# Designing an antibody Fv against a FeoA-like protein

The target is a bacterial ferrous iron transporter FeoA-like domain-containing protein. Its site spans strands, loops and helices, mixing hydrophobic and charged side chains.

Target sequence: MLFWPVCVGSSHFRIFNKKEFMIPFATQKLMSLWNLKEKEIAIICGLSENIPDRYRRRLRELGFHVDEKVLCVKRTFAGGPRLYRIGNCVYSLERDIADAIEVRKEIL

Starting Fv: VH: EVQLVESGGGLVQPGGSLRLSCAASEFKIRRAVMSWVRQAPGKGLEWVSVIDEKGKTAYADSVKGRFTISRDNSKNTLYLQMNSLRAEDTGVYYCARTDSNLYLYWGQGTLVTVSS VL: DIQMTQSPSSLSASVGDRVTITCQASQDVKDNLNWYQQKPGKAPKLLIFDATSLRTGVPSRFSASGSGTDFTFTISSLQPEDIATYYCHQSKKLPPTFGQGTRLEIK

This is the structural model for those sequences.
Amino acid sequence: MLFWPVCVGSSHFRIFNKKEFMIPFATQKLMSLWNLKEKEIAIICGLSENIPDRYRRRLRELGFHVDEKVLCVKRTFAGGPRLYRIGNCVYSLERDIADAIEVRKEIL
Amino acid sequence: EVQLVESGGGLVQPGGSLRLSCAASEFKIRRAVMSWVRQAPGKGLEWVSVIDEKGKTAYADSVKGRFTISRDNSKNTLYLQMNSLRAEDTGVYYCARTDSNLYLYWGQGTLVTVSS
Amino acid sequence: DIQMTQSPSSLSASVGDRVTITCQASQDVKDNLNWYQQKPGKAPKLLIFDATSLRTGVPSRFSASGSGTDFTFTISSLQPEDIATYYCHQSKKLPPTFGQGTRLEIK
């Protein structure tokens, strides 16, 4: 285990960044799945209510559940569909669908 | 779809106790960062407590020592045990799931009234 | 604790108007500033996070700017469904804190 001691020069009344080491600890930002970079892994946080319910149901059937891991397999430069892996399956998603999937990057 | 459903609110005398429940669906509460946020009538939002995926907890100073956040993973339910209740604890209590320090999912709220 | 001060406390505007709400933090929160909408009798909903980022599915008439201690939330063309109370929220330090809210009404 690597320690990097935080030598905070503190006066007796100053408590800095204590919460950054307690709860919530991680600073991984919420983002759309569309913006996940090739070879990055993220955790699904939700599906946008703005897409029709039939698309949300279909995505859940394919395994896009809250807390599931998703990997960006391939991004094309032409703005076409991007490839994502959930479990053992790879899916091609258009921008408007992938933009409706909220994720946060996985911390390793 | 993710849902959070609070229950257990009601009328209680000062000094009394209540236990609020929040049933979660479509995710495992064990793996989530969960919070309680309250709102006094006609007033703003106030954070009350949080429990993280490791079971670590934190409390607002106004409730520390009186309130206890906990969860039952087998029932997929979050709890807030409220003891030594005061008039200023009156309000709507929301259960919320936190992702990236953001309250992404909220329950409908349950009303707690502390009055003689 | 980081105190969040919103201005104004209430606001009346007409459909189509540009609406601006400000939020000031008592300490530097960097971009850890978020905006919630709460309609009467409902739970809050996240609209904007990380100071400027629009949550997926939120209409583009909503926007926000700022960093550090001074933040602005804007509705470019007010719609009837935007009647709500709006809260800023800092997520940098425990305890997370909210502004006192801005109640928005239609004239």
């Amino acid at each position: 285990m690597l320690f990097w001691p935080v030598c905070v020069g503190s006066s007796h009344f100053r408590i800095f960044n204590k919460k950054e080491f307690m709860i919530p600890f991680a600073t991984q930002k919420l983002m759309s799945l569309w913006n996940l970079k090739e070879k990055e892994i993220a955790i699904i946080c939700g599906l946008s209510e703005n897409i029709p319910d039939r698309y949300r149901r279909r995505l859940r059937e394919l395994g896009f559940h809250v807390d599931e891991k998703v990997l960006c397999v391939k991004r094309t430069f032409a703005g076409g569909p991007r490839l994502y892996r959930i479990g053992n399956c790879v899916y091609s998603l258009e921008r408007d669908i992938a933009d409706a999937i909220e994720v946060r990057k996985e911390i390793l | 779809e993710v849902q959070l459903v609070e229950s257990g609110g009601g009328l209680v005398q000062p000094g009394g106790s209540l236990r609020l429940s929040c049933a979660a669906s479509e995710f495992k509460i064990r793996r989530a960062v969960m919070s309680w946020v309250r709102q006094a009538p006609g007033k703003g939002l106030e954070w009350v407590s949080v429990i993280d995926e490791k079971g670590k907890t934190a409390y607002a100073d106004s409730v520390k020592g009186r309130f206890t956040i906990s969860r039952d993973n087998s029932k997929n339910t979050l709890y807030l045990q409220m003891n030594s209740l005061r008039a200023e604890d009156t309000g709507v209590y929301y259960c919320a799931r936190t992702d990236s320090n953001l309250y992404l999912y909220w329950g409908q709220g349950t009303l707690v009234t502390v009055s003689s | 604790d980081i105190q969040m001060t919103q201005s104004p406390s209430s606001l009346s505007a007409s459909v189509g108007d540009r609406v601006t709400i400000t939020c000031q933090a008592s300490q530097d929160v960097k971009d850890n500033l978020n905006w919630y909408q709460q309609k009467p009798g409902k739970a809050p909903k996240l609209l904007i996070f990380d100071a400027t980022s629009l949550r997926t599915g939120v209409p583009s008439r909503f926007s926000a700017s700022g960093s550090g201690t001074d933040f602005t939330f804007t509705i470019s063309s007010l719609q009837p469904e935007d009647i709500a109370t709006y809260y800023c929220h800092q997520s940098k330090k425990l305890p997370p804190t909210f502004g006192q809210g801005t109640r928005l009404e239609i004239k």

All structures and binding outcomes here are predicted by a model, not measured. Numbering is sequential along each chain, with no antibody scheme. Each design is built on the best so far, called the working design, which is initially the starting Fv.

## 1. Heavy-chain F27Y/D99T/S100G, light-chain L94I

Introducing these swaps sharply lowers predicted affinity. In the working design, heavy-chain D99 forms a salt bridge with target R104, and heavy-chain S100 hydrogen-bonds to the backbone of target Q28. Threonine lacks the charge and glycine the hydroxyl, so either loss could matter, but the variant has no reliable pose to inspect.

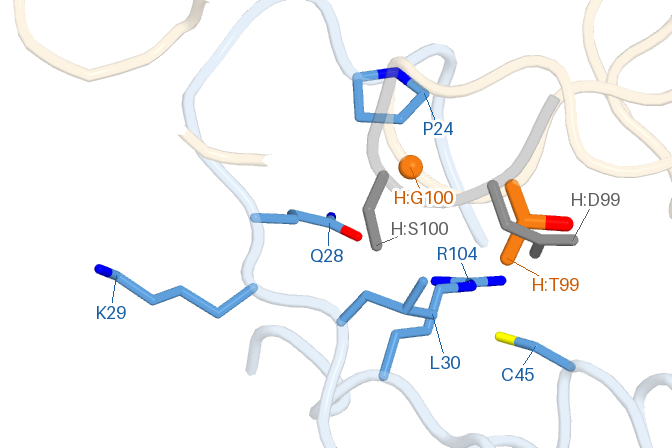
Heavy-chain D99T/S100G, with old side chains in gray, new ones in orange and target residues, including Q28, C45 and R104, in blue. These views use one predicted model apiece and draw its polar contacts as dashes; the description keeps to bonds found in a majority of the models.

## 2. Heavy-chain F27R/S100I/Y105R, light-chain P95L

If these swaps are introduced, binding is predicted to weaken greatly. Heavy-chain F27 originally rests on target V66, and heavy-chain Y105 hydrogen-bonds to the backbone of target C45. Arginines bring charge to both spots, while isoleucine may crowd target Q28 and K29. The model cannot place the variant, so the cause is uncertain.

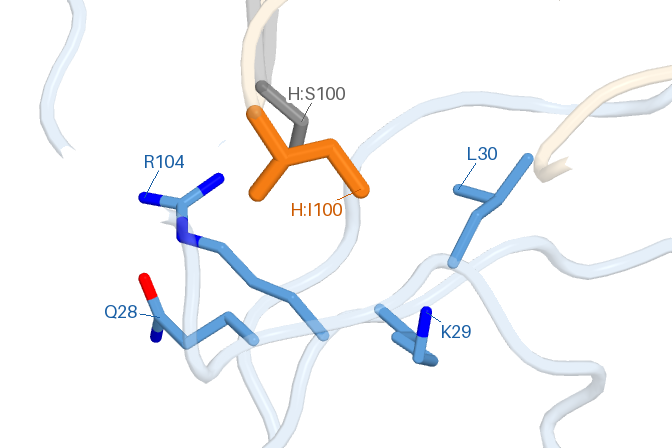
Heavy-chain S100I beside target Q28, K29, L30 and R104.

## 3. Heavy-chain K56R/Y105F, light-chain R55S/L94T

This set appears highly detrimental to modelled binding, and no dependable complex emerges. Serine cannot keep the salt bridge from light-chain R55 to target E102. Threonine also offers less hydrophobic surface where light-chain L94 meets target K19 and I23. Either could contribute, as could the conservative heavy-chain swaps.

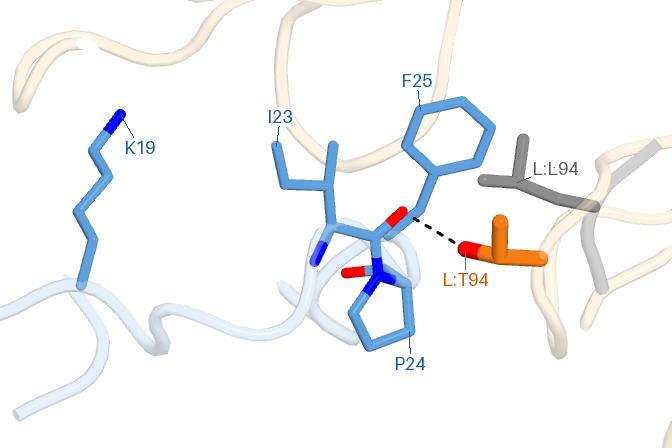
Light-chain L94T near target K19, I23 and F25.

## 4. Heavy-chain F27Y/D52S

Given this pair, the variant is expected to fall far short of the working design. Beforehand, heavy-chain F27 lies against target V66 and heavy-chain D52 against target I23; afterwards, the pose is unresolved. An added hydroxyl may suit the valine poorly, or serine may be too short to reach the isoleucine.

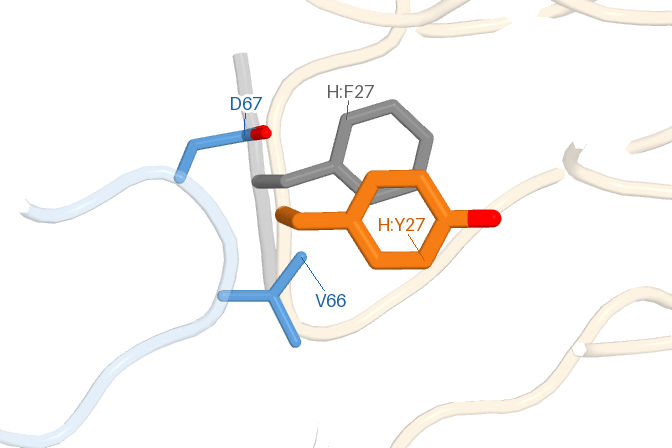
Heavy-chain F27Y beside target V66 and D67.

## 5. Heavy-chain N101E/L102I/L104F/Y105L

Once these CDR-H3 swaps are made, the Fv is predicted to grip far more loosely. Heavy-chain L102 and L104 both press against target L30 in the working design. A beta-branched side chain and an aromatic ring preserve hydrophobicity but may spoil that fit. Without a trustworthy pose, the other two swaps remain suspects too.

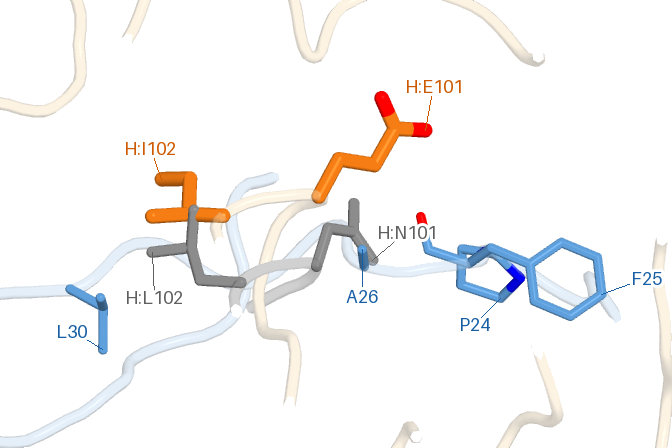
Heavy-chain N101E/L102I with target F25, A26 and L30.

## 6. Heavy-chain T98I

With this swap, the model suggests the Fv may well bind just as before. Neither threonine nor isoleucine makes steady contact with the target here, so the extra hydrophobic surface seems to go unused. The swap is not kept.

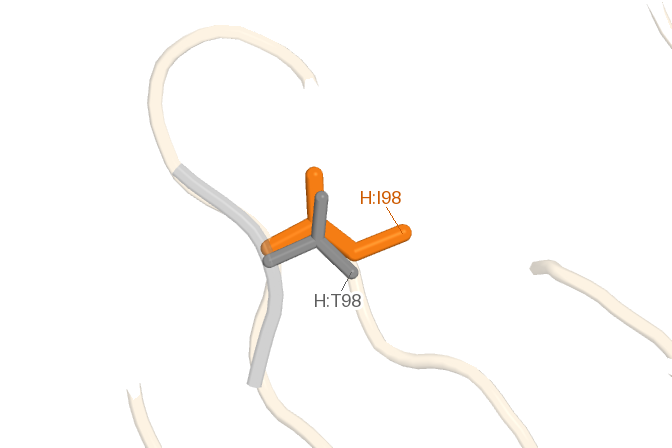
Heavy-chain T98I, with no target residue near enough to draw.

## 7. Heavy-chain D52N/S100G

Introducing this pair greatly lowers computed affinity and leaves the binding mode undefined. Asparagine removes a charge beside target I23. Glycine removes the side chain lying against target Q28 and K29, and may also make CDR-H3 too flexible there.

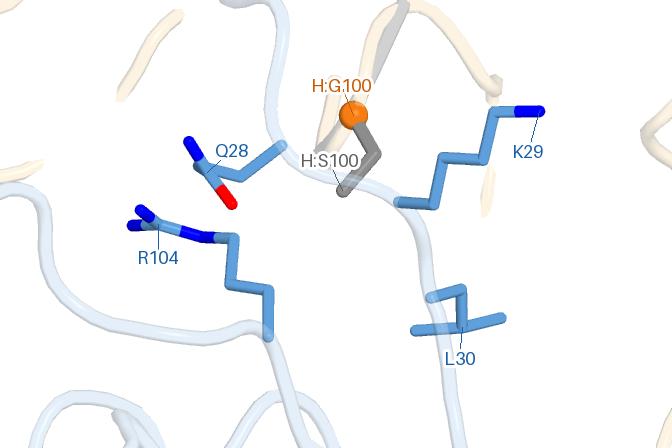
Heavy-chain S100G near target Q28, K29 and R104.

## 8. Heavy-chain K56L/L102F/L104F, light-chain L94V

If these swaps are made, binding is expected to weaken severely. Both heavy-chain leucines on target L30 become bulkier rings, which may not fit. The other swaps alter two residues touching target I23. No convincing pose shows which patch suffers.

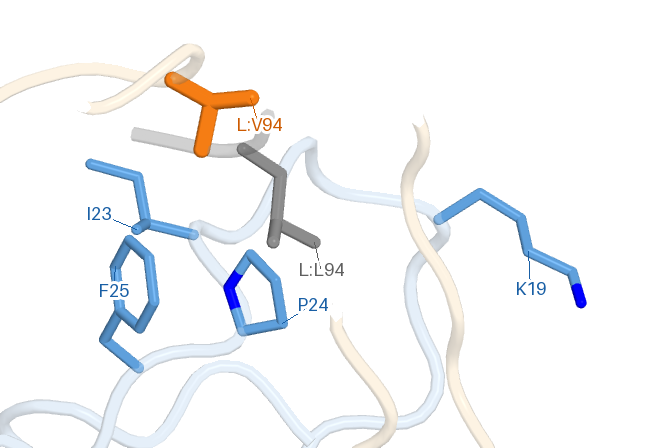
Light-chain L94V beside target K19, I23 and F25.

## 9. Heavy-chain R97Y, light-chain D50W/K93F/L94D

This combination appears very damaging to predicted binding, and the Fv cannot be placed reliably. Aromatic residues replace the binder's side of two salt bridges: heavy-chain R97 to target D67, and light-chain D50 to target K29. Light-chain L94D also puts a charge by hydrophobic target I23. Each is a plausible cost.

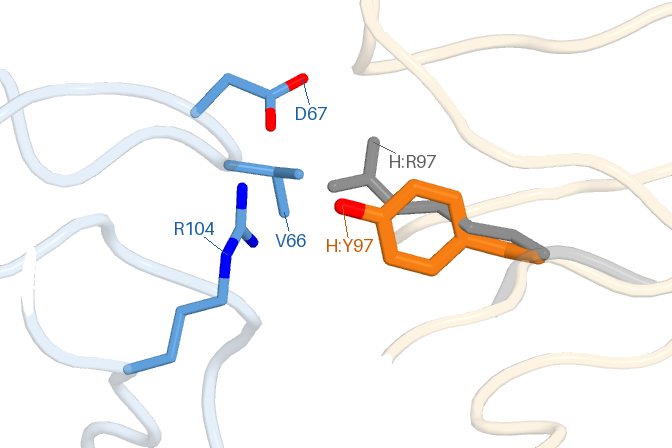
Heavy-chain R97Y, laid onto the earlier design's pose, with target V66, D67 and R104.

## 10. Heavy-chain E53Q/K56N

Given these CDR-H2 swaps, the variant is expected to roughly equal the working design. Heavy-chain position 53 has no lasting contact either way, while position 56 trades target I23 for M22. Light-chain T56 gains a hydrogen bond to the backbone of target D99. The two removed charges seem jointly dispensable, and the starting Fv remains the working design.

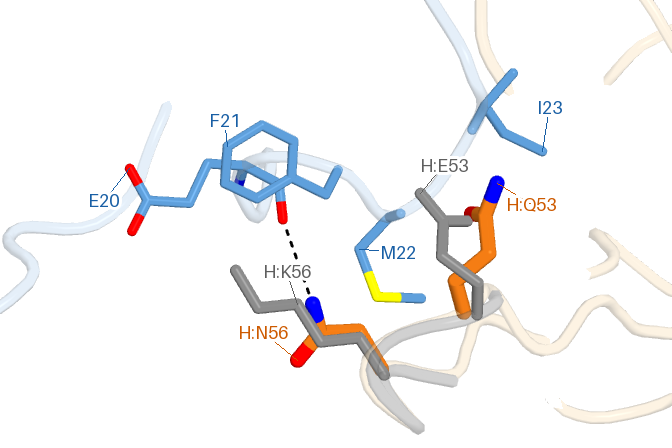
Heavy-chain E53Q/K56N near target E20, F21, M22 and I23.

## 11. Heavy-chain K54N/S100A/Y103F, light-chain P96I

Once these swaps are made, the Fv is predicted to grip more tightly, and it becomes the working design. Heavy-chain A100 gives up serine's hydrogen bond but nestles against target Q28 and K29, suggesting that a methyl group suffices there. The other three positions make no steady contact before or after.

Elsewhere, light-chain T56 gains a hydrogen bond to the backbone of target D99, light-chain D50 loses its packing against target K29, and heavy-chain D99 nears the like charge of target D67. The gain cannot be assigned to one swap.

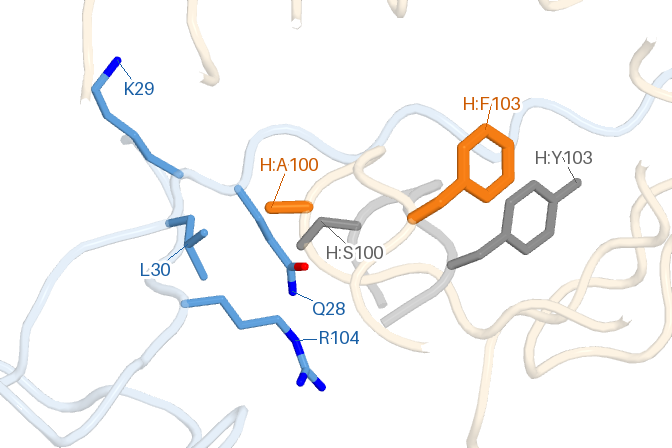
Heavy-chain S100A/Y103F with target Q28, K29, L30 and R104.

## 12. Heavy-chain D52N

With this swap, modelled binding stays about the same. Heavy-chain D52 now leans on target M22, whereas asparagine has no persistent contact. Neither that contact nor the charge seems important, which points toward heavy-chain S100G as the problem in design 7, although the background differs. The swap is not kept.

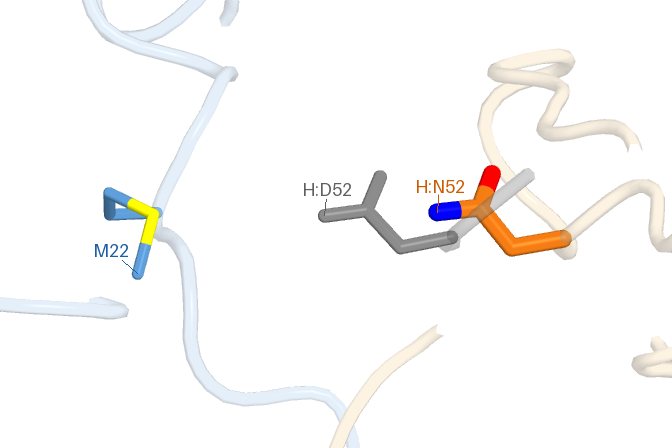
Heavy-chain D52N beside target M22.

## 13. Heavy-chain A100G, light-chain I96L

Introducing this pair lowers predicted affinity steeply. Alanine sits against target Q28 and K29, but glycine only grazes target Q28 and R104. Light-chain position 96 has no steady contact in either form. The lost methyl group or added flexibility is therefore the likelier cause, consistent with designs 1 and 7.

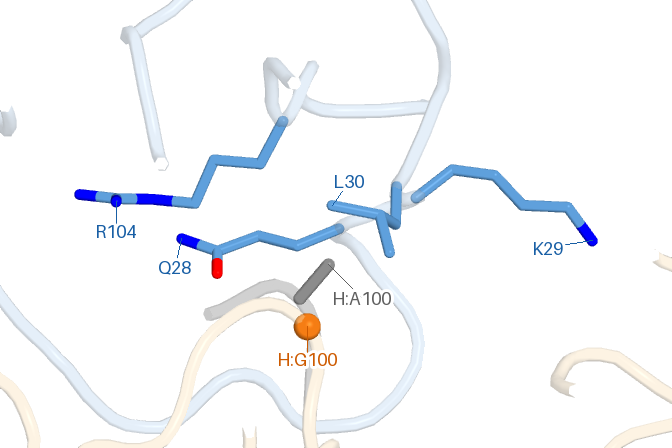
Heavy-chain A100G near target Q28, K29 and R104.

## 14. Heavy-chain A58V/A100Y

If this pair is introduced, binding is predicted to become much weaker, with no settled pose. Heavy-chain A58 has no stable target contact to lose. Tyrosine, however, is probably too large for alanine's space against target Q28 and K29.

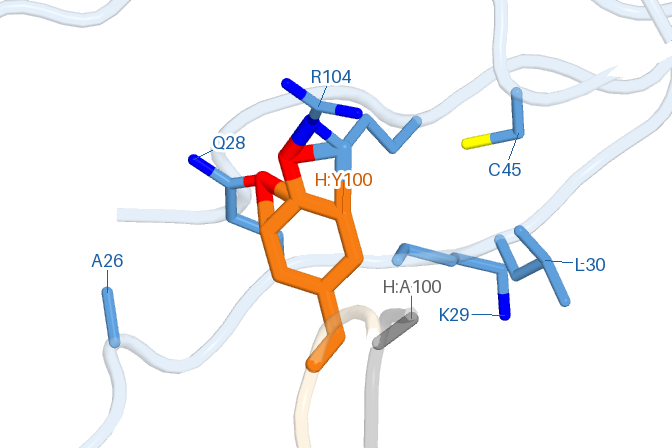
Heavy-chain A100Y among target Q28, K29, L30 and C45.

## 15. Heavy-chain A58T/A100F/N101W, light-chain L94A

These swaps appear strongly detrimental to computed binding. In the working design, heavy-chain N101 touches target F25 and hydrogen-bonds to the backbone of target A26, while light-chain L94 only brushes the target. Adjacent large rings at heavy-chain positions 100 and 101 may overcrowd the interface, though the new pose is too uncertain to tell.

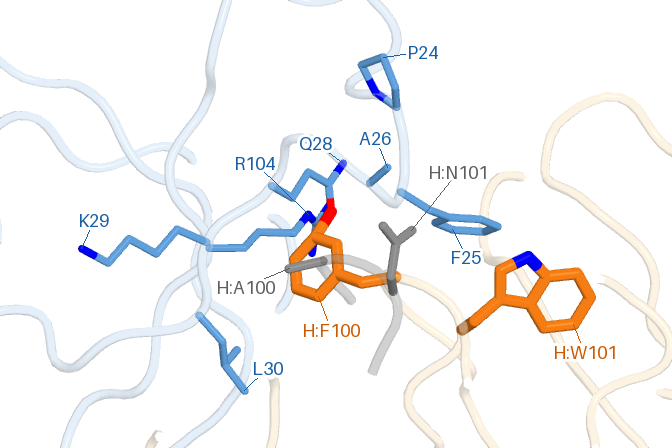
Heavy-chain A100F/N101W with target F25, A26, Q28 and K29.

## 16. Heavy-chain N101G

Given this swap, the variant is expected to surpass the working design, and it is carried forward. Glycine loses the hydrogen bond to target A26 and keeps only slight contact with target F25, so the contacts do not explain the gain. It may relieve crowding or let the loop turn more easily.

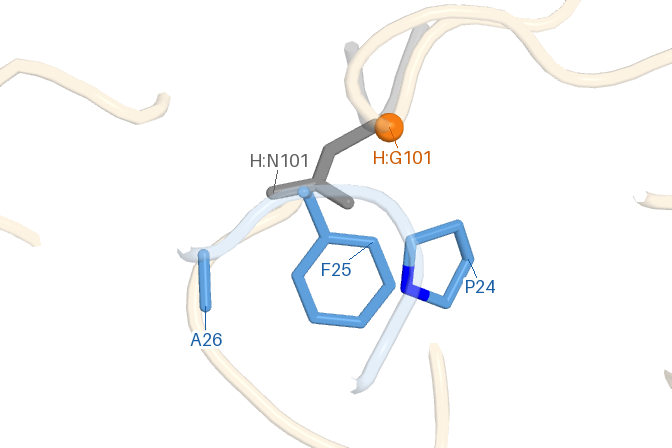
Heavy-chain N101G beside target P24, F25 and A26.

## 17. Heavy-chain R30S/T98I

With this pair, the Fv is predicted to bind more avidly, and both swaps are kept. Heavy-chain position 30 has no steady contact before or after, but I98 reaches target F25, which threonine did not. Isoleucine suits an aromatic partner. Since T98I is neutral in design 6, intervening swaps such as heavy-chain N101G may have opened access to the ring. Removing the arginine's charge could also contribute.

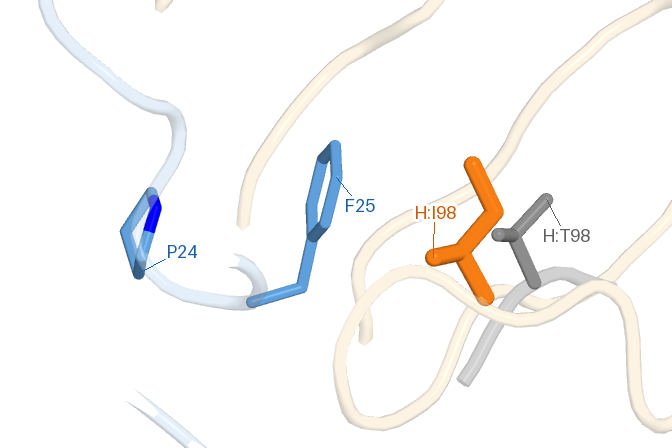
Heavy-chain T98I with target P24 and F25.

## The resulting Fv

Design 17 is the best overall, with a confidently modelled interface and far better predicted binding than the start. It carries heavy-chain R30S/K54N/T98I/S100A/N101G/Y103F and light-chain P96I.

Final Fv: VH: EVQLVESGGGLVQPGGSLRLSCAASEFKISRAVMSWVRQAPGKGLEWVSVIDENGKTAYADSVKGRFTISRDNSKNTLYLQMNSLRAEDTGVYYCARIDAGLFLYWGQGTLVTVSS VL: DIQMTQSPSSLSASVGDRVTITCQASQDVKDNLNWYQQKPGKAPKLLIFDATSLRTGVPSRFSASGSGTDFTFTISSLQPEDIATYYCHQSKKLPITFGQGTRLEIK

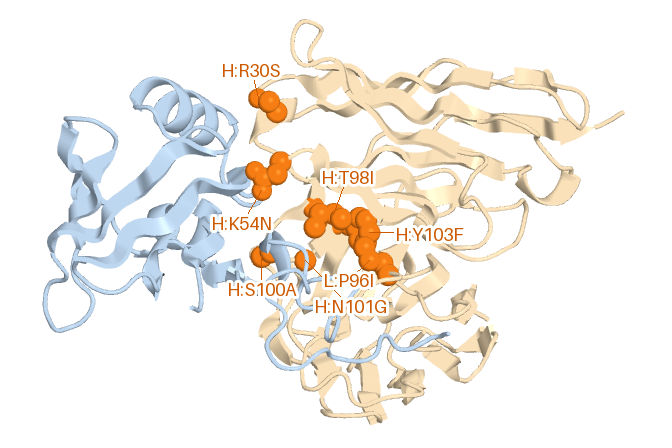
The final complex, with the target in pale blue, the Fv in pale orange and side chains that differ from the start as orange spheres.

## What this target wants

The predictions favor a compact, largely aliphatic CDR-H3. Heavy-chain L102 and L104 join light-chain F49 around target L30, while heavy-chain I98 and light-chain I96 meet target F25 in the final complex. Small residues fare best in the middle of the loop: alanine at heavy-chain position 100 and glycine at 101.

The favored designs retain salt bridges from heavy-chain E1 to target R56 and R60, heavy-chain R97 to target D67, heavy-chain D99 to target R104, light-chain D50 to target K29, and light-chain R55 to target E102. They also keep heavy-chain Y105 bonded to the backbone of target C45, and leucine at light-chain position 94, near target I23. Heavy-chain positions 52, 53, 54 and 56 tolerate neutral amides.

The predictions disfavor glycine or bulky residues at heavy-chain position 100, aromatic replacements for the leucines on target L30, and loss of the salt bridges that were altered. These warnings come from combined swaps, so each individual cost remains an inference.